# Reading an antibody interface on an RNase H domain

How can an antibody grip a surface where charged side chains, small nonpolar groups and exposed backbone lie side by side? Covering polar atoms costs them their water, so a binder must offer hydrogen bonds in return while fitting the nonpolar parts. The target, an RNase H type-1 domain-containing protein, poses this problem across strands, loops and helices.

Target sequence: MKVYTDGSGNGKVCYVTADGRVRIKEYENVTNNEAEYLAVLLAVKELKGNLDVYSDSQLVVQQLNRKWSIRKDRLRKYAEMIWKHCEHRRVRFYWIPREKNPAGKVLG

Starting antibody Fv: VH: QVQLQESGPELVKPGASVKISCKASGYTSDDAMMSWVKQSNGKSLEWIGIIFSLISDGNYNQKFKGKATLTVDQASSTAYMQLNSLTSEDSAVYYCVRATLDGTGLRYWGQGTTLTVSS VL: DIVLTQSPSSIYASLGERVTLTCKASQDVNGFLNWFQQKPGKSPKTLIYRTSNLADGVPSRFSGGGSGQDYSLTISSLEFEDIGIYYCLQQFGNSTTFGGGTRLEIK

Backbone model:
Amino acid sequence: MKVYTDGSGNGKVCYVTADGRVRIKEYENVTNNEAEYLAVLLAVKELKGNLDVYSDSQLVVQQLNRKWSIRKDRLRKYAEMIWKHCEHRRVRFYWIPREKNPAGKVLG
Amino acid sequence: QVQLQESGPELVKPGASVKISCKASGYTSDDAMMSWVKQSNGKSLEWIGIIFSLISDGNYNQKFKGKATLTVDQASSTAYMQLNSLTSEDSAVYYCVRATLDGTGLRYWGQGTTLTVSS
Amino acid sequence: DIVLTQSPSSIYASLGERVTLTCKASQDVNGFLNWFQQKPGKSPKTLIYRTSNLADGVPSRFSGGGSGQDYSLTISSLEFEDIGIYYCLQQFGNSTTFGGGTRLEIK
Repeated sequence: MKVYTDGSGNGKVCYVTADGRVRIKEYENVTNNEAEYLAVLLAVKELKGNLDVYSDSQLVVQQLNRKWSIRKDRLRKYAEMIWKHCEHRRVRFYWIPREKNPAGKVLG
Repeated sequence: QVQLQESGPELVKPGASVKISCKASGYTSDDAMMSWVKQSNGKSLEWIGIIFSLISDGNYNQKFKGKATLTVDQASSTAYMQLNSLTSEDSAVYYCVRATLDGTGLRYWGQGTTLTVSS
Repeated sequence: DIVLTQSPSSIYASLGERVTLTCKASQDVNGFLNWFQQKPGKSPKTLIYRTSNLADGVPSRFSGGGSGQDYSLTISSLEFEDIGIYYCLQQFGNSTTFGGGTRLEIK
């Protein structure tokens, strides 16, 4: 199943599913990168089965694919939570340009 | 607030193709997503697929891959569905359905396009 | 695909009666279940989204509930304008599917 994610520094995160369902959640006191991570976490927590997760954050995608190191403790904690929710599942993380991300229009 | 105007009824022969339009009007903040739904015999509903207006891609119900092609023209706020190789089993009412970005899901329905495939 | 089973297939009820429609999913849909109404000769109208959220412009006599695989739509006091067919649909994430509908008539 495809799922598109987006997060904003104003604390709003969302995902959009393959059939177009929109899920929005708000967090306080988060950075842009933390919001991007939390959007992915929300998706893998709430959606079951095998996932193809799309994000327009190169940092999040490359860190979750273990191609880049994670220096910030809060980001590493989110990545570990995401990987735990991906146990016993095939979850893949892909980068997409912002203009190709339908989740980006949800948050503005 | 959102109004969806579909093209009018179609009577076509088996083997033909048809292209149904769905024009969005009224004040709206987006043009993000349009789903299409088939209603057979006034009761049986099937999701055909969705087109994401921002990307040149969408997702299809596997049953309709090769049967339906979904496109969008953002400049005119018009979505299109082409149905190919028509048979009598394609006779139905077809709805365009717009999901809102507020998480409501399938919210605004077009008036429906009646397709009759007759030999 | 997630199969939605609606029961009963038809309801005949009196004006002012409380009416409850059910929708059973073949697997857990985690509350991602909507209800819509189709009046005769008209296009569908969304009533309830995500189990219990009332769509704008829908009368407060409509309510939704449930969880997991089991969902319901309630009309607290049936009015003449409520005649039509009621459908559930699920949008858990992969593919949208619909129930077979419940026809509501007034005695």

Nothing here is measured: the complexes are computed models, and each edit's effect on binding is judged from how its modelled interface scores. Numbering runs sequentially along each chain, not by an antibody scheme. Each candidate is built on, and compared with, the working design, meaning the best so far.

## The heavy-chain loops near Pro102

Heavy-chain Ile55, in CDR-H2, rests against target Lys100 and Pro102. What does Ile55Val do?

Result: Predicted binding is essentially unchanged, and the edit is not kept. Valine still meets Lys100 but no longer reaches Pro102, so that particular contact seems to add little.

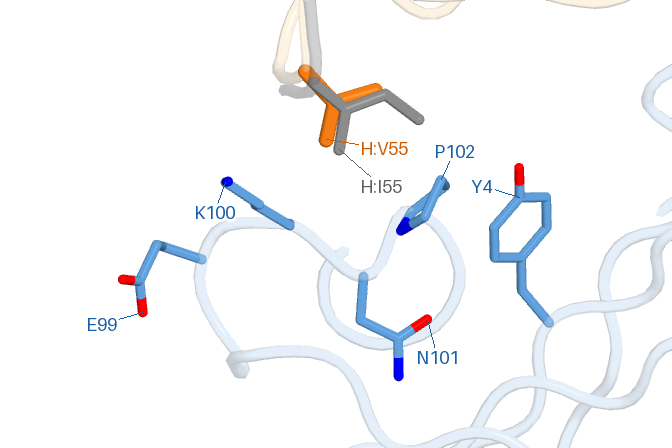
Heavy-chain Ile55Val near target Lys100 and Pro102, with the old side chain gray, the new one orange and target residues blue. Throughout, dashed lines are the polar contacts of just the one model drawn; the text counts only contacts that most of the models share.

Heavy-chain Met33, in CDR-H1, lies against target Gly20. How does Met33Tyr fare?

Result: The candidate scores below the working design. Tyrosine packs against Pro102 and hydrogen-bonds to its backbone, but light-chain Gly93 loses its backbone bond with target Ala18. The local gain may come at the price of a poorer fit elsewhere.

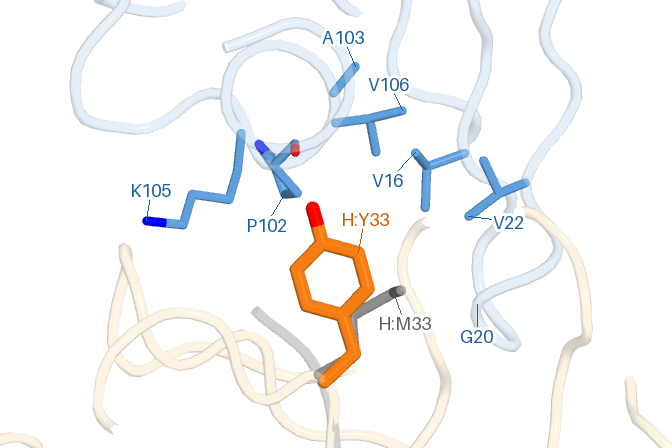
Heavy-chain Met33Tyr with target Val16, Gly20, Val22 and Pro102.

What if heavy-chain Met33Tyr, at the Gly20 contact, is paired with light-chain Phe32Trp, in CDR-L1, where phenylalanine lies against target Arg21?

Result: Predicted binding is greatly reduced, and the model finds no reliable placement for the antibody. Since Met33Tyr alone costs less, the bulky tryptophan probably adds to the damage.

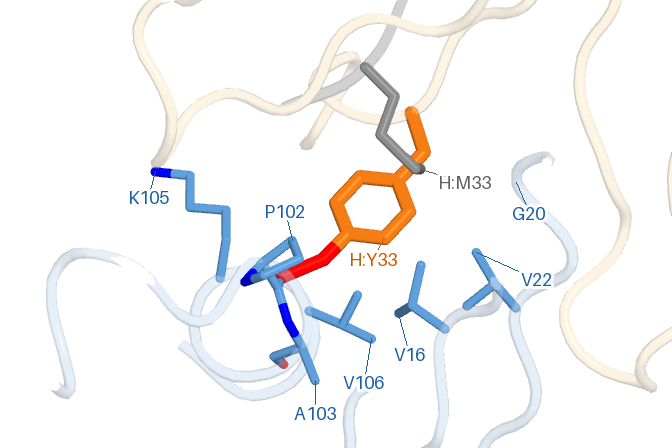
Heavy-chain Met33Tyr with target Gly20, Pro102 and Val106.

Heavy-chain Asp57, in CDR-H2, has no lasting contact with the target. What follows from Asp57Glu, which lengthens the side chain and keeps its charge?

Result: This candidate is expected to be a weaker binder. Glutamate finds no steady partner either, while light-chain Phe92 and Gly93 lose their backbone bonds to target Arg21, Ala18 and Asp19. The contacts do not explain this distant effect.

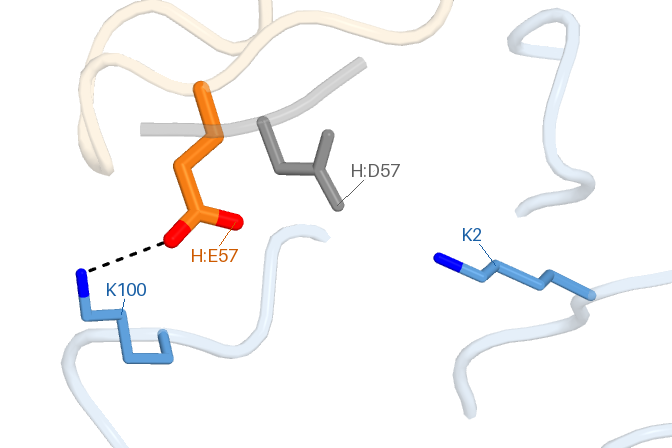
Heavy-chain Asp57Glu with target Lys2 and Lys100.

Heavy-chain Phe52, in CDR-H2, sits against target Pro102. What happens with Phe52Met?

Result: It scores far below the working design, with the binding geometry left uncertain. Aromatic rings stack well on proline, and a flexible methionine probably cannot supply the same flat face.

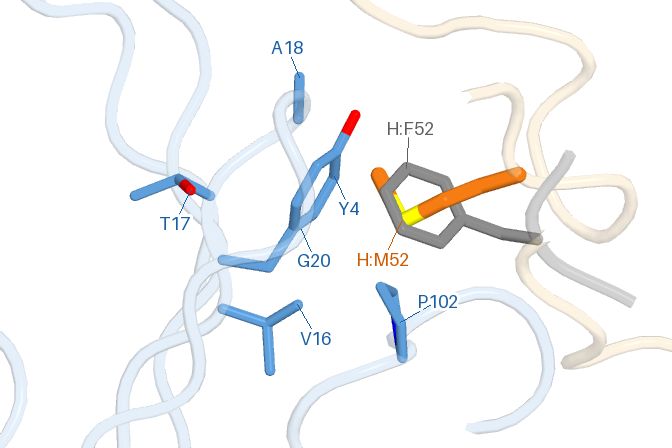
Heavy-chain Phe52Met with target Val16, Ala18 and Pro102.

## Around Arg21 and Lys105

Light-chain Phe32 and Gln91 both lean on target Arg21. Gln91, in CDR-L3, also bonds to the Asp19 backbone and, through its own backbone, to Arg21. How do Phe32Trp and Gln91Met perform together?

Result: A much weaker binder is expected, and no dependable complex emerges. Methionine cannot replace glutamine's side-chain hydrogen bond, and tryptophan needs more room, but this pair cannot separate the two effects.

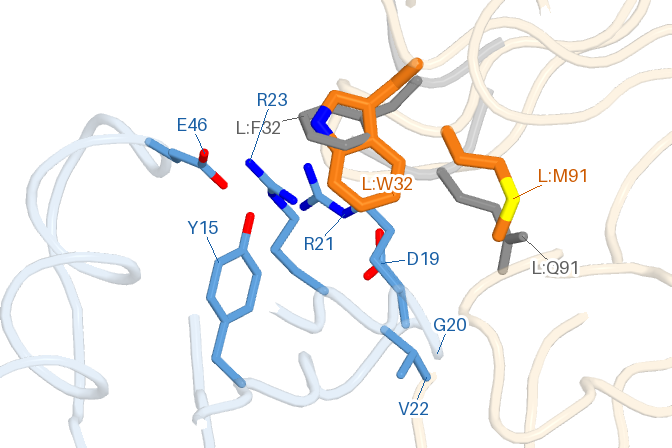
Light-chain Gln91Met and Phe32Trp with target Asp19, Gly20 and Arg21.

Heavy-chain Leu54, in CDR-H2, touches target Lys105, while light-chain Gly93, in CDR-L3, forms backbone bonds with target Ala18 and Asp19. What comes of Leu54Tyr with Gly93Leu?

Result: Predicted binding is sharply reduced, and the antibody's position becomes uncertain. A side chain in place of glycine could obstruct the close backbone approach, though the tyrosine may be responsible too.

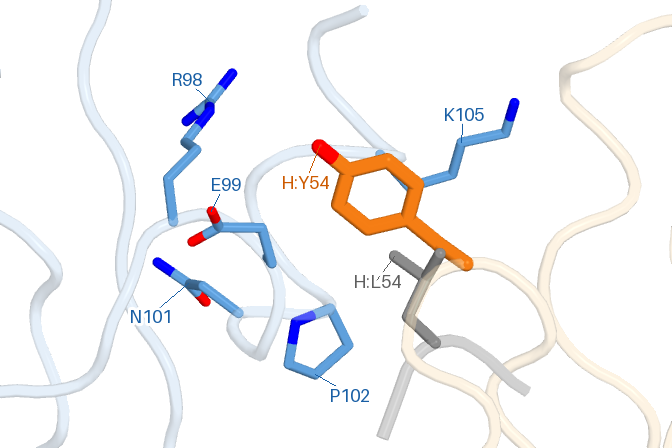
Heavy-chain Leu54Tyr with target Glu99, Pro102 and Lys105.

Beyond that Leu54 contact with target Lys105, heavy-chain Ser56 has no consistent partner. What is the effect of heavy-chain Leu54Gly with Ser56Pro?

Result: The pair scores below the working design. Glycine only grazes Glu99 and Lys105, and proline makes no steady contact. Heavy-chain Met33 gains packing on target Val22, and light-chain Asn30 gains a bond to the target Glu46 backbone. However, CDR-L3 loses packing and a bond at Arg21, plus a bond at Ala18. Either edit could reshape CDR-H2 and so unsettle the fit.

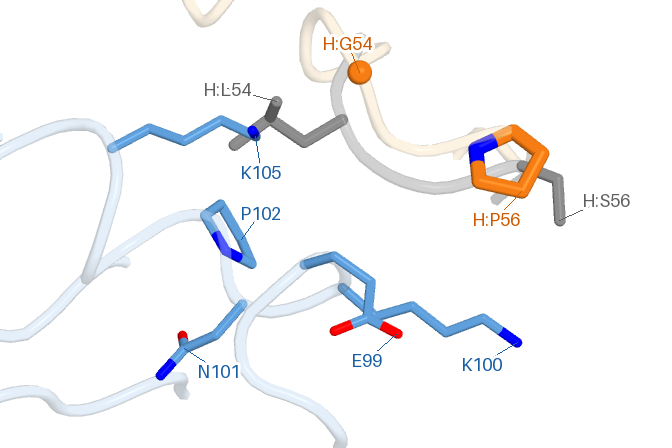
Heavy-chain Leu54Gly and Ser56Pro with target Glu99, Lys100 and Lys105.

Light-chain Asn30, in CDR-L1, just brushes target Glu46. What does removing its side chain with Asn30Gly do?

Result: The candidate scores about level with the working design, which stays as it is. The faint contact disappears, suggesting that it contributes little.

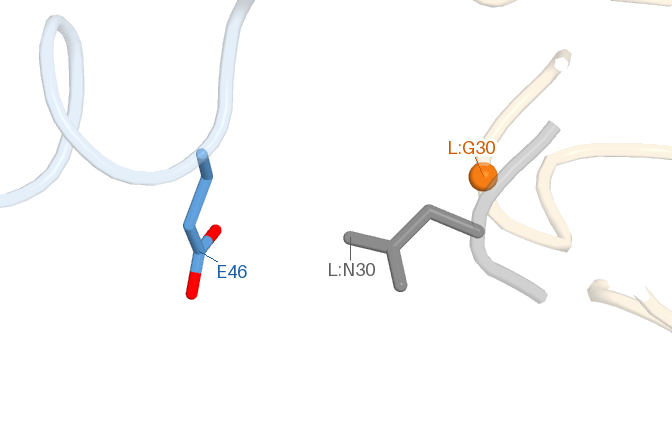
Light-chain Asn30Gly beside target Glu46.

## The Ala18 and Lys48 loops

Heavy-chain Asn59, in CDR-H2, packs against target Ala18 and hydrogen-bonds to its backbone. Where does Asn59Tyr leave the design?

Result: It is expected to be a far weaker binder, and the model cannot settle on an arrangement. A short amide can bond to nearby backbone, whereas tyrosine's polar tip probably overshoots it.

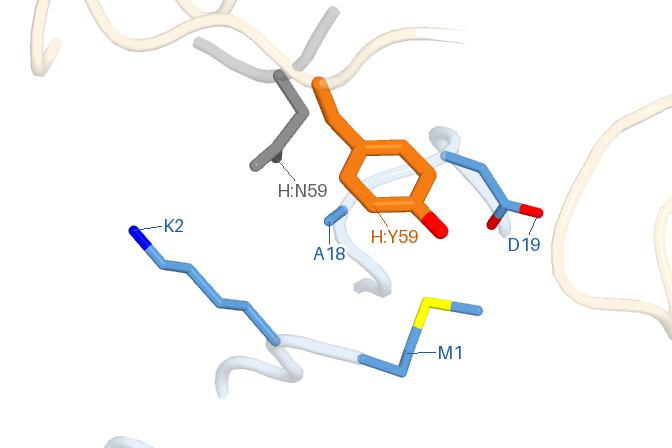
Heavy-chain Asn59Tyr with target Ala18 and Asp19.

Light-chain Phe92, in CDR-L3, lies against target Lys48, and its backbone bonds to target Arg21. What does Phe92Tyr change?

Result: Predicted binding is improved, and this candidate becomes the working design. Tyr92 keeps the Arg21 bond, packs against Leu47 and hydrogen-bonds to the Lys48 backbone. The added hydroxyl likely satisfies an exposed polar group while preserving the ring's shape.

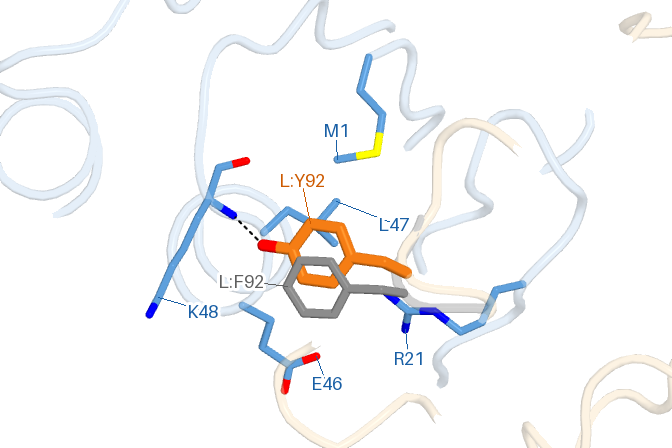
Light-chain Phe92Tyr with target Arg21, Leu47 and Lys48.

Heavy-chain Asn59 bonds to and packs against target Ala18, while light-chain Ser95, in CDR-L3, only skims target Asp19. How does Asn59Gln fare with Ser95Tyr?

Result: The candidate scores far below the working design and yields no trustworthy structure. Both edits add bulk beside the same target loop. Crowding would fit the Asn59Tyr outcome as well, but neither edit is isolated here.

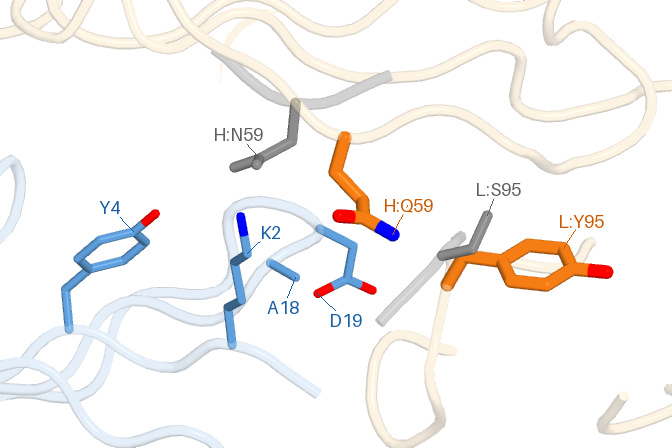
Heavy-chain Asn59Gln and light-chain Ser95Tyr with target Ala18 and Asp19.

## Around Val16, Pro102 and Leu47

In the working design's CDR-H1, heavy-chain Asp31 has no stable contact, and Met33 only lightly touches target Val16, Gly20 and Val22. What happens with Asp31Tyr and Met33Tyr together?

Result: A stronger binder is expected, and both edits enter the working design. Tyr33 packs against target Val16, Val22, Pro102 and Val106 and bonds to the Pro102 backbone, while Tyr31 makes no steady contact.

The antibody also shifts. Heavy-chain Phe52 gains packing on target Ala18, Ile55 reaches target Asn101, and heavy-chain Leu101 pairs its backbone with that of target Ile24. Heavy-chain Ile50, Asn59 and Leu101 give up packing on target Asp19, Ala18 and Val106, respectively.

Tyr33 appears to fill a nonpolar patch, yet Met33Tyr alone reduced predicted binding in the starting design. The difference could lie in heavy-chain Tyr31, light-chain Tyr92 or both, so no single edit earns the credit.

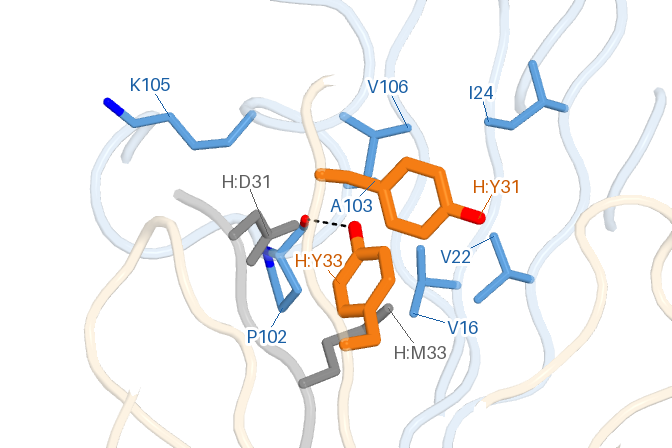
Heavy-chain Met33Tyr and Asp31Tyr with target Val16, Val22, Pro102 and Val106.

Heavy-chain Phe52 now touches both target Ala18 and Pro102. What does Phe52Leu do?

Result: Predicted binding is greatly reduced, with no clear docking position. Leucine, like methionine, is nonpolar but has no ring, which suggests that shape matters here beyond hydrophobicity.

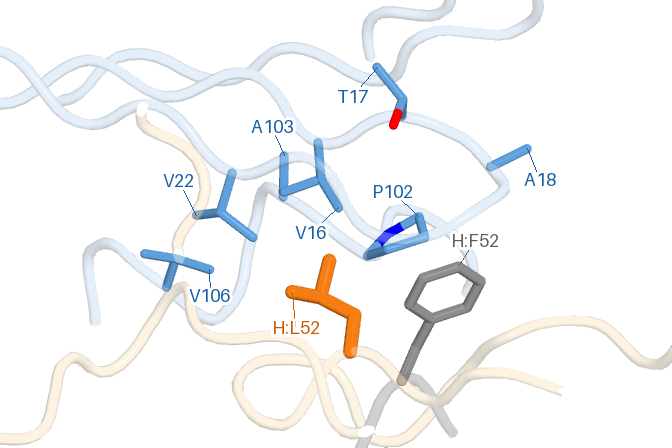
Heavy-chain Phe52Leu, laid onto the earlier design's pose, with target Val16, Ala18 and Pro102.

Light-chain Phe32 now rests on target Arg21 and Leu47. How does Phe32Trp fare by itself?

Result: It scores far below the working design, although tryptophan touches the same two residues. Heavy-chain Asn59 regains packing on target Ala18, and light-chain Tyr92 adds contacts with target Lys48 and Gly49. Meanwhile, heavy-chain Phe52 loses target Ala18, Ile55 loses target Asn101, and heavy-chain Gly103 loses its backbone bond to target Arg21. The larger ring may displace the heavy chain, though the contacts only partly explain so large a drop.

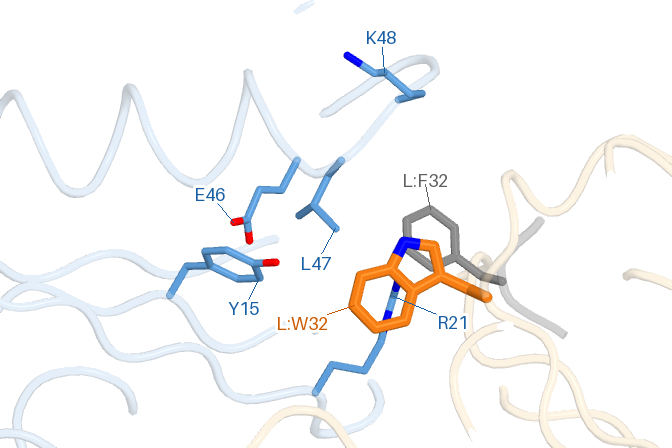
Light-chain Phe32Trp with target Tyr15, Arg21 and Leu47.

## What this target asks of a binder

The best design carries light-chain Phe92Tyr and heavy-chain Asp31Tyr and Met33Tyr. It scores far above the start, and its interface is modelled with confidence.

Final sequence: VH: QVQLQESGPELVKPGASVKISCKASGYTSDYAYMSWVKQSNGKSLEWIGIIFSLISDGNYNQKFKGKATLTVDQASSTAYMQLNSLTSEDSAVYYCVRATLDGTGLRYWGQGTTLTVSS VL: DIVLTQSPSSIYASLGERVTLTCKASQDVNGFLNWFQQKPGKSPKTLIYRTSNLADGVPSRFSGGGSGQDYSLTISSLEFEDIGIYYCLQQYGNSTTFGGGTRLEIK

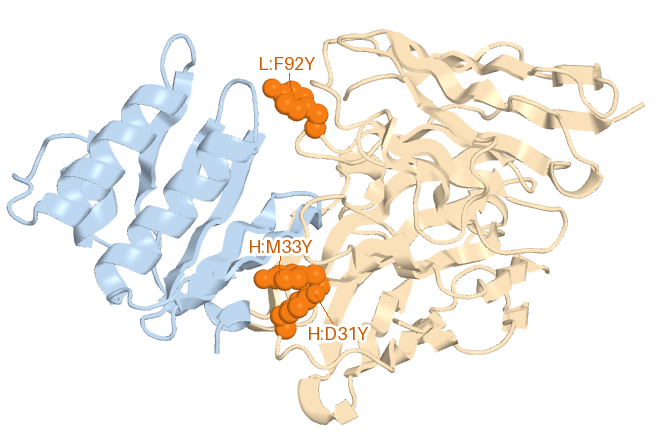
The final complex, with the target pale blue, the binder pale orange and side chains that differ from the start as orange spheres.

The predictions favor aromatic rings of particular sizes. Heavy-chain Phe52 covers target Ala18 and Pro102, and light-chain Phe32 meets target Arg21 and Leu47. Tyrosine suits places where it can both pack and bond to backbone: light-chain 92 by the Lys48 loop, and heavy-chain 33 on the valine patch beside Pro102, the latter favored only alongside the other retained edits.

The modelled interface also relies on compact polar groups. Heavy-chain Asn59 and light-chain Gln91 and Thr96 bond to target Ala18, Asp19 and Arg21, while the CDR-H3 backbone at heavy-chain Leu101 and Gly103 pairs with the strand from target Arg21 to Ile24.

The predictions tolerate valine at heavy-chain 55 and glycine at light-chain 30. They argue against losing the ring at heavy-chain 52, using tryptophan at light-chain 32, lengthening heavy-chain Asp57, and adding bulk beside the target's Ala18–Asp19 loop.